Changing a minibinder against an ADP-ribosylation factor, one mutant at a time

Target, an ADP-ribosylation factor from Mycenaceae (possibly one domain of it): MGSNISSVAATAADRVVGSVLPKSFEIVMIGLDNAGKTSLVNRFKRRELPSGVLPATTTTIGSTIETIPFGRHSVTIRELGGADKIRPLWRRFFWNGHGFIFAVDASAPERFAEAKEELGLMWAEISEEHPILILANRMDLAGAAELHRISEALGVEELRVAKRRTVDIKAISAMTGEGTDEVLEWFVENISHQLIVEHNEAKTHVIQAW
Starting binder, a 65-residue minibinder: DLPEKFRRFARRFGVPYNPKSYYVFVIFYRRAKRFFRGDPDFTFDSFLDLMSGYQDVFEEYVRQQ

Predicted complex (target, then binder):
């Protein structure tokens, strides 16, 4: 009885996942001011554009939202401003995120200590089930630090070991577009189970109420 | 109870009272409750205020379901 019911439920879930997999999820992007977050959002929106074609940007005050198609998904990226007076407000935007980006300017090693401190605060505020991706942006610049040095400076491996949370660091360039599809694919892969469970629970509430 | 909370939410934001919108409401409300677990300032009223900044996201999520 139970195993036959489980097999039928598993088959139905496979069909639901294939046809009604939750399409929308939100990635919250934070990082210090001038980490190139807005350029990254612009590149995610315009992945087809050649290297160097992105529009100039200005400092983001507060937050902005962009919705980007990626395969069968609708990915909402919420960019939060990185000025130090705005950072205390970041917490109000974390509750809806399924995944989180912490952007760092690879060409600004003088700010890595400050970035480490802010990453630690973000880490403490986000539930363990939510994946976090650190993006080392501006890797195309001559002064960019090597990825392993950025990882060391930010203490990424210590964070990975300290909690059983999915975390990684990746090199990216908003200007060249290198790494962008890999980032979106990484989030789809690492949040898909969470989305399935969340939506199945909500369907149960609908059935009970309607 | 959740259906009554949804009635208040739907009235506040002009959301159609139907199963699809309720489905998304449950998702958003449960995310907020989990995130603000143990926060004494979190109430349903504060959730409504929070959602003022997320109405477009909510509506898009409904459209994608």
């Amino acid at each position: 009885m139970g195993s036959n019911i489980s097999s039928v439920a598993a088959t139905a879930a496979d069909r639901v996942v294939g046809s009604v997999l939750p399409k929308s999820f939100e990635i919250v992007m934070i990082g210090l001011d001038n980490a190139g977050k807005t350029s990254l959002v612009n590149r995610f929106k315009r992945r087809e554009l050649p290297s160097g074609v992105l529009p100039a940007t200005t400092t983001t005050i507060g937050s902005t939202i962009e919705t980007i198609p990626f395969g069968r998904h609708s990915v909402t990226i919420r960019e939060l401003g990185g000025a130090d007076k705005i950072r205390p407000l970041w917490r109000r935007f974390f509750w809806n995120g399924h995944g989180f980006i912490f952007a760092v300017d690879a060409s600004a090693p003088e700010r890595f200590a400050e970035a480490k401190e802010e990453l630690g605060l973000m880490w403490a505020e986000i539930s363990e089930e939510h994946p976090i991706l650190i993006l080392a942006n501006r890797m195309d610049l001559a002064g960019a630090a090597e990825l392993h040095r950025i990882s060391e400076a930010l203490g990424v491996e210590e964070l990975r070991v300290a909690k059983r949370r999915t975390v990684d660091i990746k090199a990216i360039s908003a200007m060249t577009g290198e790494g962008t599809d890999e980032v979106l694919e990484w989030f789809v892969e690492n949040i898909s189970h969470q989305l399935i469970v969340e939506h199945n629970e909500a369907k149960t509430h609908v059935i009970q109420a309607w | 109870d959740l259906p009554e909370k949804f009635r208040r939410f739907a009235r506040r934001f002009g959301v159609p009272y139907n199963p699809k919108s309720y489905y998304v409401f449950v998702i958003f409300y449960r995310r907020a409750k989990r995130f603000f677990r143990g926060d004494p300032d979190f109430t349903f009223d504060s959730f409504l205020d929070l959602m003022s900044g997320y109405q477009d996201v909510f509506e898009e999520y409904v459209r994608q379901q």

ADP-ribosylation factors are small GTPases that help control membrane traffic. The starting binder meets this one mainly through its second and third helices. At one end of the site, target Trp95 is the hub: binder Phe28, Ala32, Phe35, Phe36, Leu50, Met51 and Tyr54 all lie against it, with target Arg91 and Phe94 alongside. At the other end, binder Tyr22, Tyr23, Val26 and Ile27 cover a target helix running from Glu198 to Ala209, and Tyr17 and Pro19 rest on Trp210. Charged pairs frame the site: binder Arg30, Arg31, Arg34 and Asp39 with target Glu201, Glu198, Glu129 and Arg91. Both the structures and the verdicts on binding below are computed, not measured, and whether any of these designs really binds is unknown.

The starting design is the first baseline, and the first mutant carries p.Arg31Thr on helix 2. Predicted affinity falls sharply, and the baseline stays. Arg31 pairs with target Glu198, hydrogen-bonds to His98 and lies along Trp95. The mutant has no reliable modelled pose, so its new contacts cannot be read. Threonine is short and uncharged, which probably costs the salt bridge.

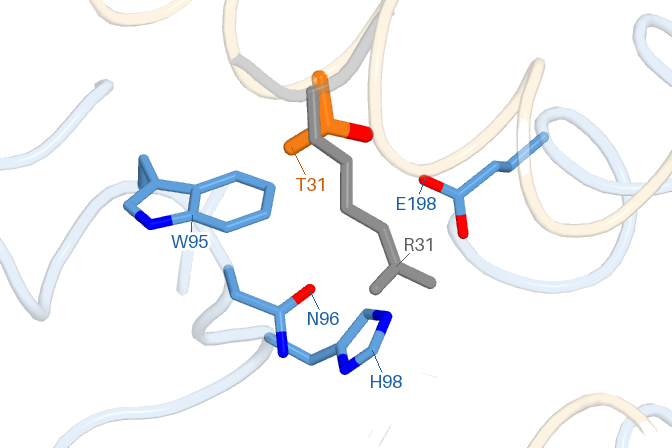
Close-up of p.Arg31Thr modelled onto the earlier design's pose, with the old side chain in gray, the new one in orange and target Trp95, Asn96, His98 and Glu198 in blue. Here and below, any dashes link polar atoms that lie close in one sampled model; a bond that most other predictions lack is treated as absent in the text.

The next mutant pairs p.Tyr61Arg with p.Gln64Thr, both on helix 3. Predicted affinity drops steeply, so neither is kept. Tyr61 rests on target His199 and hydrogen-bonds to it, while Gln64 only grazes Lys23 and Ser24. The model does not settle on a pose, and the two effects cannot be separated. One possible reason is that arginine adds positive charge near target Lys23.

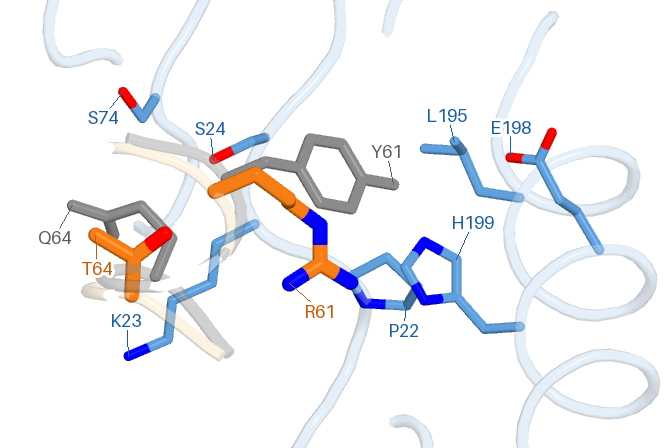
Close-up of p.Tyr61Arg and p.Gln64Thr modelled onto the earlier design's pose, with target Pro22, Lys23, Ser24, Ser74, Leu195, Glu198 and His199.

Position 61 changes again in a mutant combining p.Pro19Phe with p.Tyr61Ser. Predicted affinity falls by a wide margin, and the baseline is unchanged. Pro19 starts helix 2 against target Trp210, and Tyr61 still holds His199. No dependable pose emerges to show what replaces them. Serine is probably too short to cover what tyrosine covers, but the phenylalanine could equally be at fault.

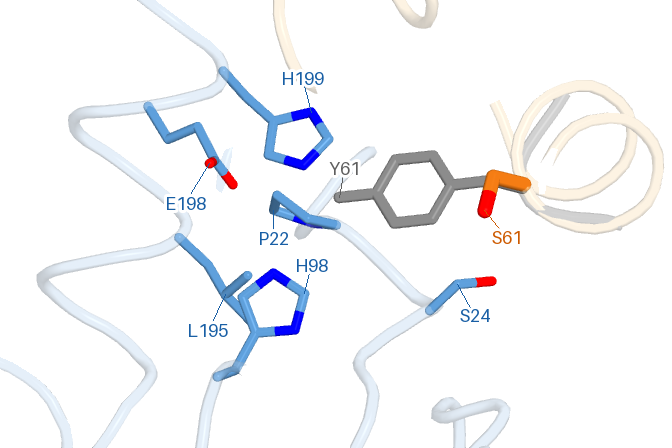
Close-up of p.Tyr61Ser modelled onto the earlier design's pose, with target Pro22, Ser24, His98, Leu195, Glu198 and His199.

Two helix 2 substitutions come next, p.Ile27Leu and p.Ala32Gln. Predicted affinity falls heavily, and both are dropped. Ile27 sits on target Glu198, His199 and Ala202; Ala32 is a small residue against Trp95. The mutant's pose is too uncertain to interpret. Glutamine is bulkier and more polar than alanine, so it may crowd the tryptophan, although the pair leaves the cause open.

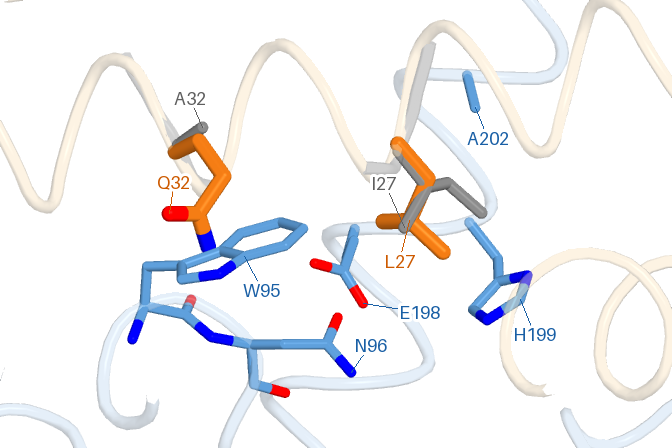
Close-up of p.Ile27Leu and p.Ala32Gln modelled onto the earlier design's pose, with target Trp95, Asn96, Glu198, His199 and Ala202.

p.Ile27Leu returns, now alongside p.Arg34Ile. Predicted affinity again falls far below the baseline, which stands. Arg34 forms a salt bridge with target Glu129, and uncharged isoleucine cannot do so. That loss is a plausible contributor, but the shared leucine prevents a firm assignment, and there is no trustworthy pose to consult.

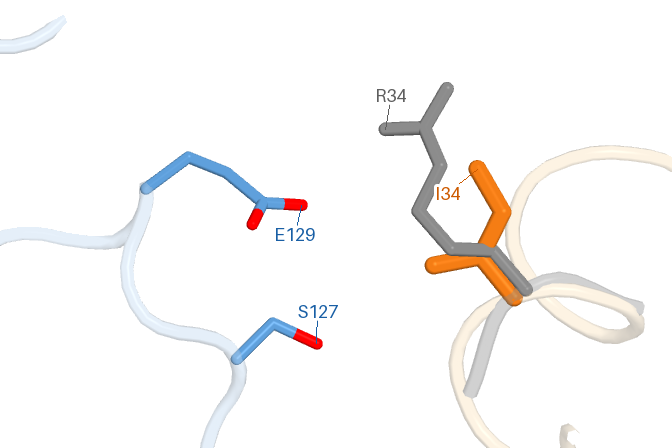
Close-up of p.Arg34Ile modelled onto the earlier design's pose, with target Ser127 and Glu129.

On helix 3, p.Leu50Lys is tested alone. Predicted affinity falls sharply, and leucine remains. Leu50 lies against target Trp95, where a greasy side chain suits the aromatic surface. Lysine puts a charge there instead, which is the likely problem, though the mutant yields no clear pose.

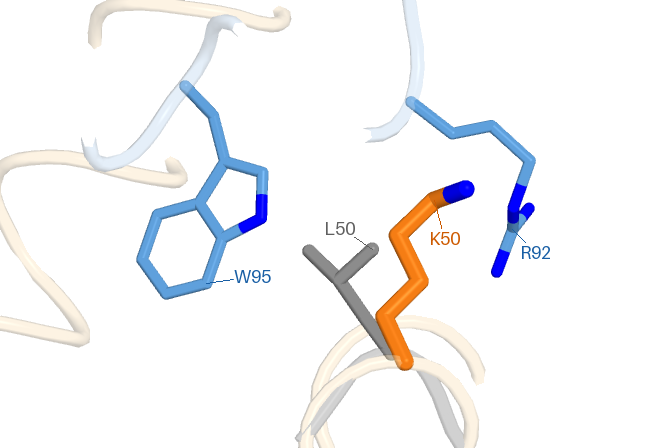
Close-up of p.Leu50Lys modelled onto the earlier design's pose, with target Arg92 and Trp95.

Further along helix 3, the next mutant carries only p.Val57Leu. Predicted affinity rises, and this design becomes the baseline. Val57 has just a marginal contact with target Asn96, whereas Leu57 reaches Ile65, probably because it is larger and still greasy. Elsewhere Pro19 gains Val16, Tyr54 hydrogen-bonds to Trp95, and Gln64 hydrogen-bonds to Ser24. The model also loses the Arg34 salt bridge to Glu129 and the contact of Phe36 with Arg91, so the gain does not depend on either.

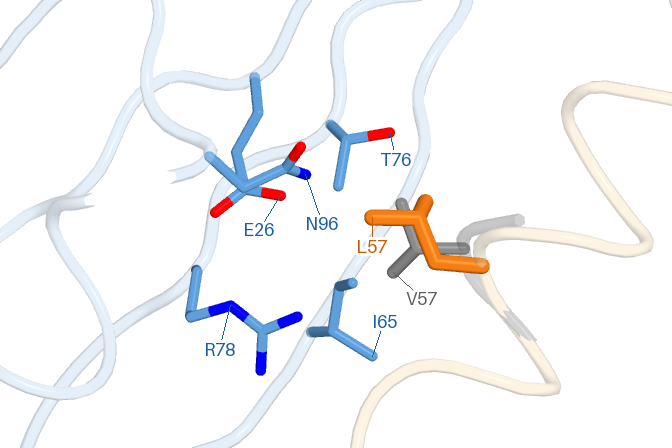
Close-up of p.Val57Leu, with target Glu26, Ile65, Thr76, Arg78 and Asn96.

On the new baseline, p.Pro3Arg in helix 1 is joined by p.Phe35His in helix 2. Predicted affinity falls steeply, and neither is carried forward. Pro3 barely reaches target Ala209, while Phe35 lies among Arg91, Phe94 and Trp95. Histidine is smaller and more polar than phenylalanine, but this pair cannot show whether that matters, and the pose is unreliable.

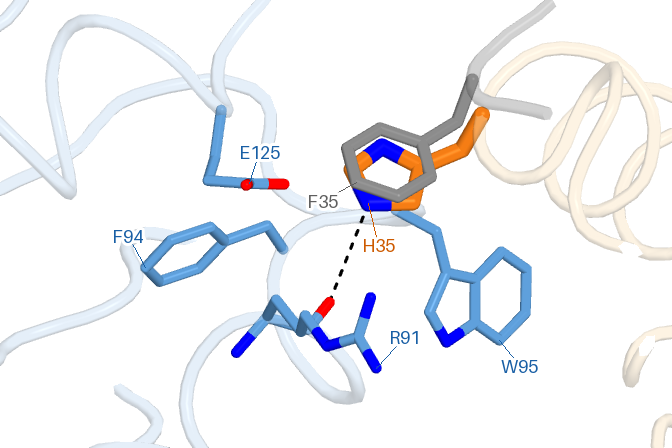
Close-up of p.Phe35His, with target Arg91, Phe94, Trp95 and Glu125.

p.Phe35His appears again, this time with p.Ile27Leu. Predicted affinity rises, and both substitutions join the baseline. Leu27 touches target Glu198, His199 and Ala202, adding His199 to what Ile27 touches in this baseline. His35 keeps Phe94 and Trp95 but gives up Arg91. Arg31 and Tyr54 also lose packing against Asn96, and Arg31 loses packing against Glu198. On balance the contacts do not explain the gain, nor do they show which substitution brings it.

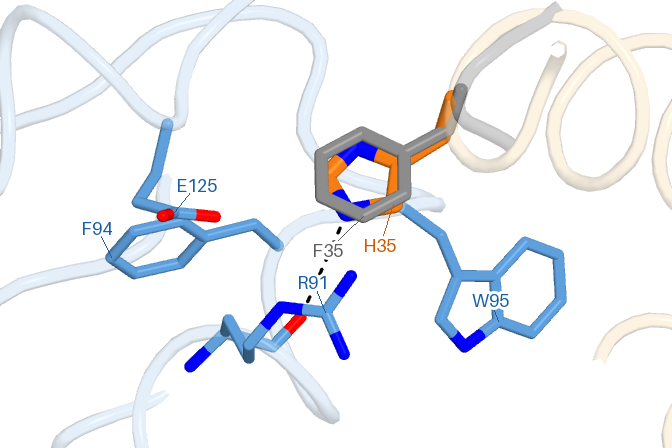
Close-up of p.Phe35His, with target Arg91, Phe94, Trp95 and Glu125.

The following mutant combines p.Asn18Leu, in the loop before helix 2, with p.Tyr23Asp. Predicted affinity falls a long way, and the baseline holds. Asn18 just brushes target Trp210. Tyr23 does much more, covering Val17, His199, Ala202, Lys203 and Val206 and hydrogen-bonding to His199. Aspartate is too small to cover that surface, which probably hurts, but the share due to Asn18 is unknown and no firm pose is available.

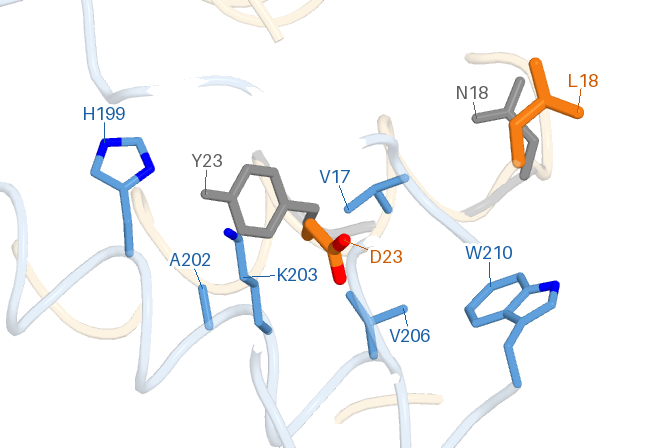
Close-up of p.Tyr23Asp and p.Asn18Leu modelled onto the earlier design's pose, with target Val17, His199, Ala202, Lys203, Val206 and Trp210.

Neighboring helix 2 residues change together in p.Leu27Gln and p.Phe28Asp. Predicted affinity falls drastically, and both are rejected. Leu27 covers target Glu198, His199 and Ala202, and Phe28 lies against Trp95. Both replacements trade greasy surface for polar or charged groups, a probable mismatch here. The model offers no clear pose, and the pair does not reveal which change costs more.

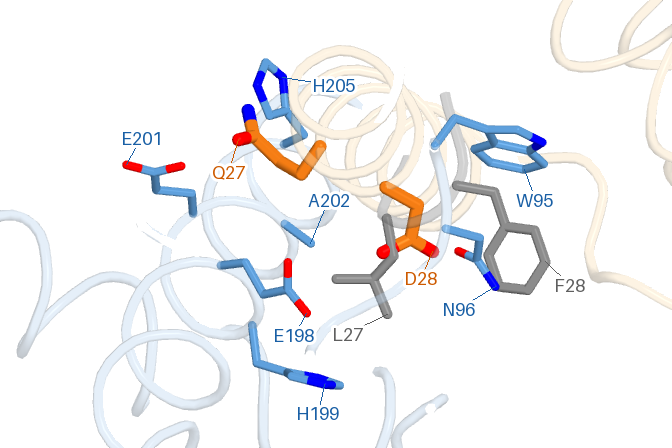
Close-up of p.Phe28Asp and p.Leu27Gln modelled onto the earlier design's pose, with target Trp95, Asn96, Glu198, His199, Glu201, Ala202 and His205.

p.Phe28Ser then tests position 28 by itself. Predicted affinity falls sharply, and phenylalanine stays. This isolates the site: serine is small and polar, and it likely cannot replace an aromatic ring against target Trp95. The mutant's own contacts remain unresolved.

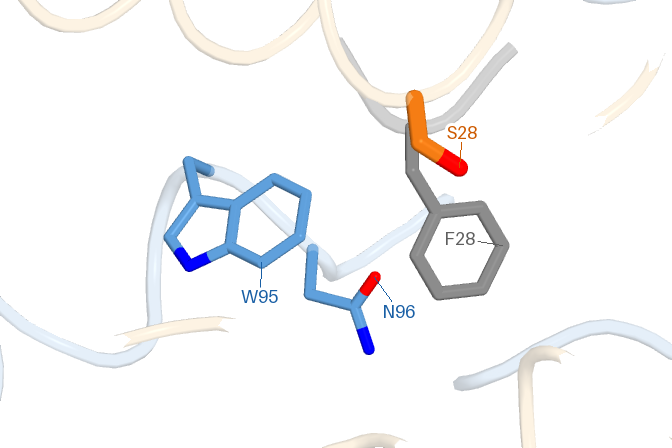
Close-up of p.Phe28Ser, with target Trp95 and Asn96.

Greasy residues replace greasy residues in p.Val26Ile with p.Leu27Phe. Predicted affinity falls strongly, leaving the baseline as it is. Val26 touches target Ala202 and His205, next to the surface Leu27 covers. Both new side chains are larger, so crowding is a reasonable guess, but the pose is too uncertain to confirm it or to divide the blame.

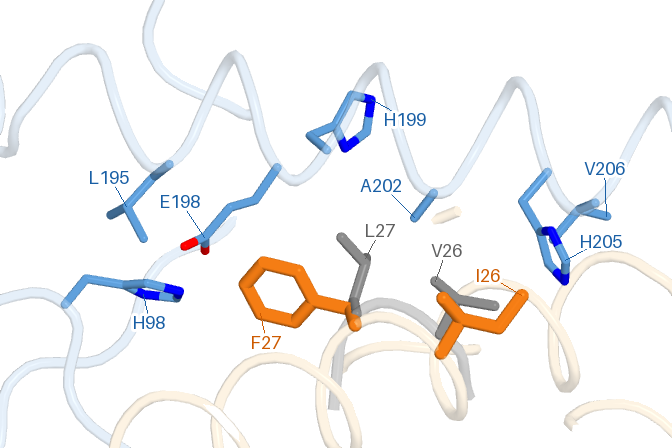
Close-up of p.Leu27Phe and p.Val26Ile, with target His98, Leu195, Glu198, His199, Ala202, His205 and Val206.

p.Pro3Arg comes back as a single substitution. Predicted affinity falls sharply, and proline is retained. Arginine at position 3 is therefore costly without any partner change. Pro3 has only a slight contact with target Ala209, so the interface does not explain the size of the drop.

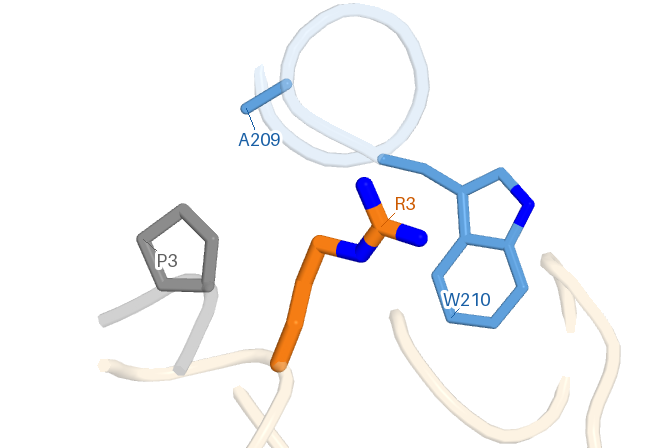
Close-up of p.Pro3Arg, with target Ala209 and Trp210.

Adjacent helix 3 positions change in p.Glu60Gln with p.Tyr61Glu. Predicted affinity rises, and both enter the baseline. Glu60 hardly meets target Thr67 and Ser74, while Gln60 hydrogen-bonds to Ser74. Tyr61, which in this baseline rests on Ser24, becomes a glutamate that hydrogen-bonds to Ser24. Phe36 regains Arg91 and Tyr54 regains Asn96, though Gln64 loses its hydrogen bond to Ser74. Polar side chains able to reach these serines probably help, but the pair does not say which matters more.

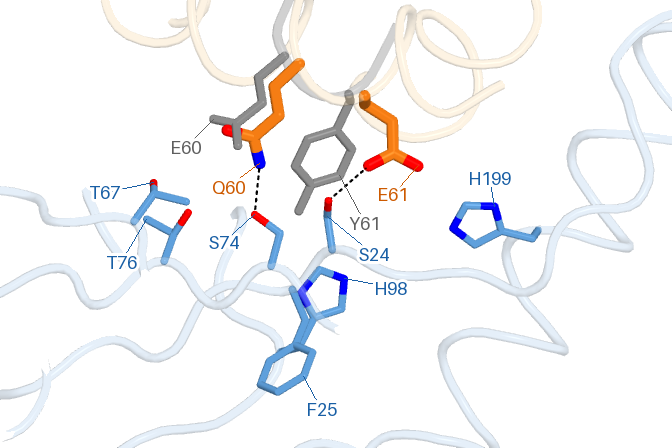
Close-up of p.Tyr61Glu and p.Glu60Gln, with target Ser24, Phe25, Thr67, Ser74, Thr76, His98 and His199.

p.Asn18Asp revisits the loop as a single substitution. Predicted affinity falls sharply, and asparagine stays. The change is nearly the same size but adds a negative charge. Since Asn18 only skims target Trp210, its contacts give no clear reason for so large a loss.

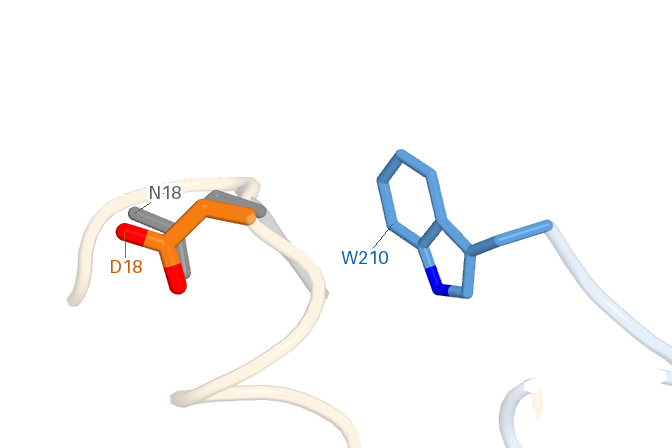
Close-up of p.Asn18Asp modelled onto the earlier design's pose, with target Trp210.

Another helix 2 pair brings together p.Val26Leu and p.His35Lys. Predicted affinity falls far below the baseline, and neither is adopted. Here the new contacts are visible. Leu26 keeps target Ala202 but loses His205. His35 hydrogen-bonds to the backbone of Arg91 and rests on Phe94 and Trp95; Lys35 keeps only Trp95 and hydrogen-bonds to the backbone of Glu125 instead. Asp39 loses its salt bridge with Arg91, Phe36 loses Arg91 and Lys20 loses Val17, despite new contacts from Leu57 to Ile65 and from Gln60 to Thr67. Lysine's positive charge near Arg91 may contribute, though Leu26 could share the blame.

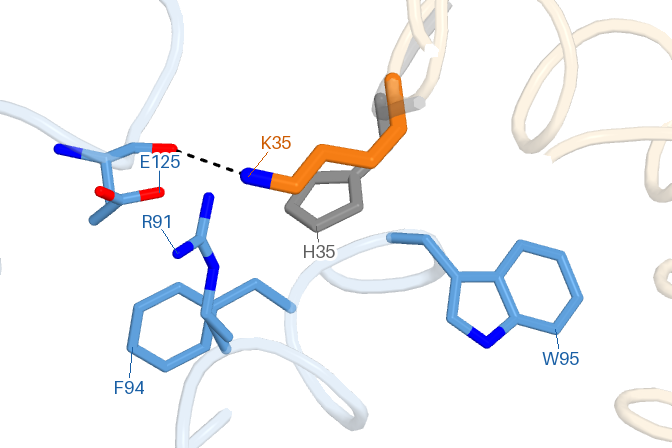
Close-up of p.His35Lys, with target Arg91, Phe94, Trp95 and Glu125.

The best design is therefore the baseline carrying p.Ile27Leu, p.Phe35His, p.Val57Leu, p.Glu60Gln and p.Tyr61Glu, and its predicted affinity is far above that of the starting binder.

Best design: DLPEKFRRFARRFGVPYNPKSYYVFVLFYRRAKRHFRGDPDFTFDSFLDLMSGYQDLFEQEVRQQ

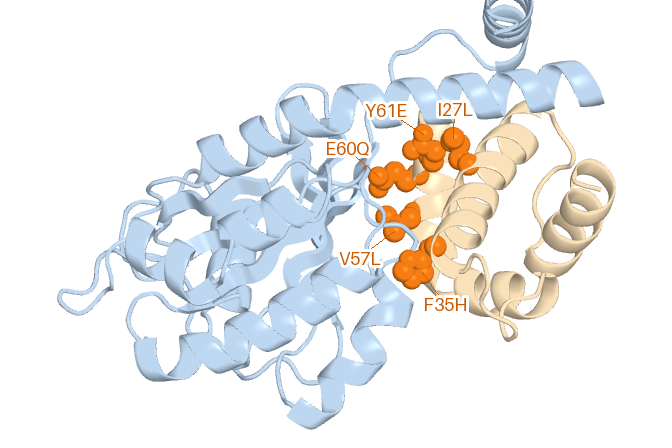
The whole complex of the best design, with the target in pale blue, the binder in pale orange and the side chains that differ from the start as orange spheres.

For this target, the predictions favor a greasy, largely aromatic binder surface around target Trp95. Phe28 and Leu50 are the best-supported positions, since a polar or charged replacement alone is costly at each. Histidine is compatible with position 35, whereas lysine appears only in a losing pair. Arg31 should keep its positive charge opposite Glu198.

Along the target's Glu198 to Ala209 helix, the predictions favor Tyr23, Val26 and Leu27. Leucine at 27 belongs to a winning pair, while glutamine and phenylalanine there, larger residues at 26 and aspartate at 23 appear only in losing pairs, so those warnings are provisional.

On helix 3, a larger greasy residue at 57 is favored on its own evidence. Gln60 and Glu61 are favored together, as polar partners for target Ser74 and Ser24; arginine or serine at 61 appears only in losing pairs. Finally, the predictions favor leaving Pro3 and Asn18 alone: arginine at 3 and aspartate at 18 are each costly alone, even though neither position touches the target much. A residue with few contacts is not necessarily free to change.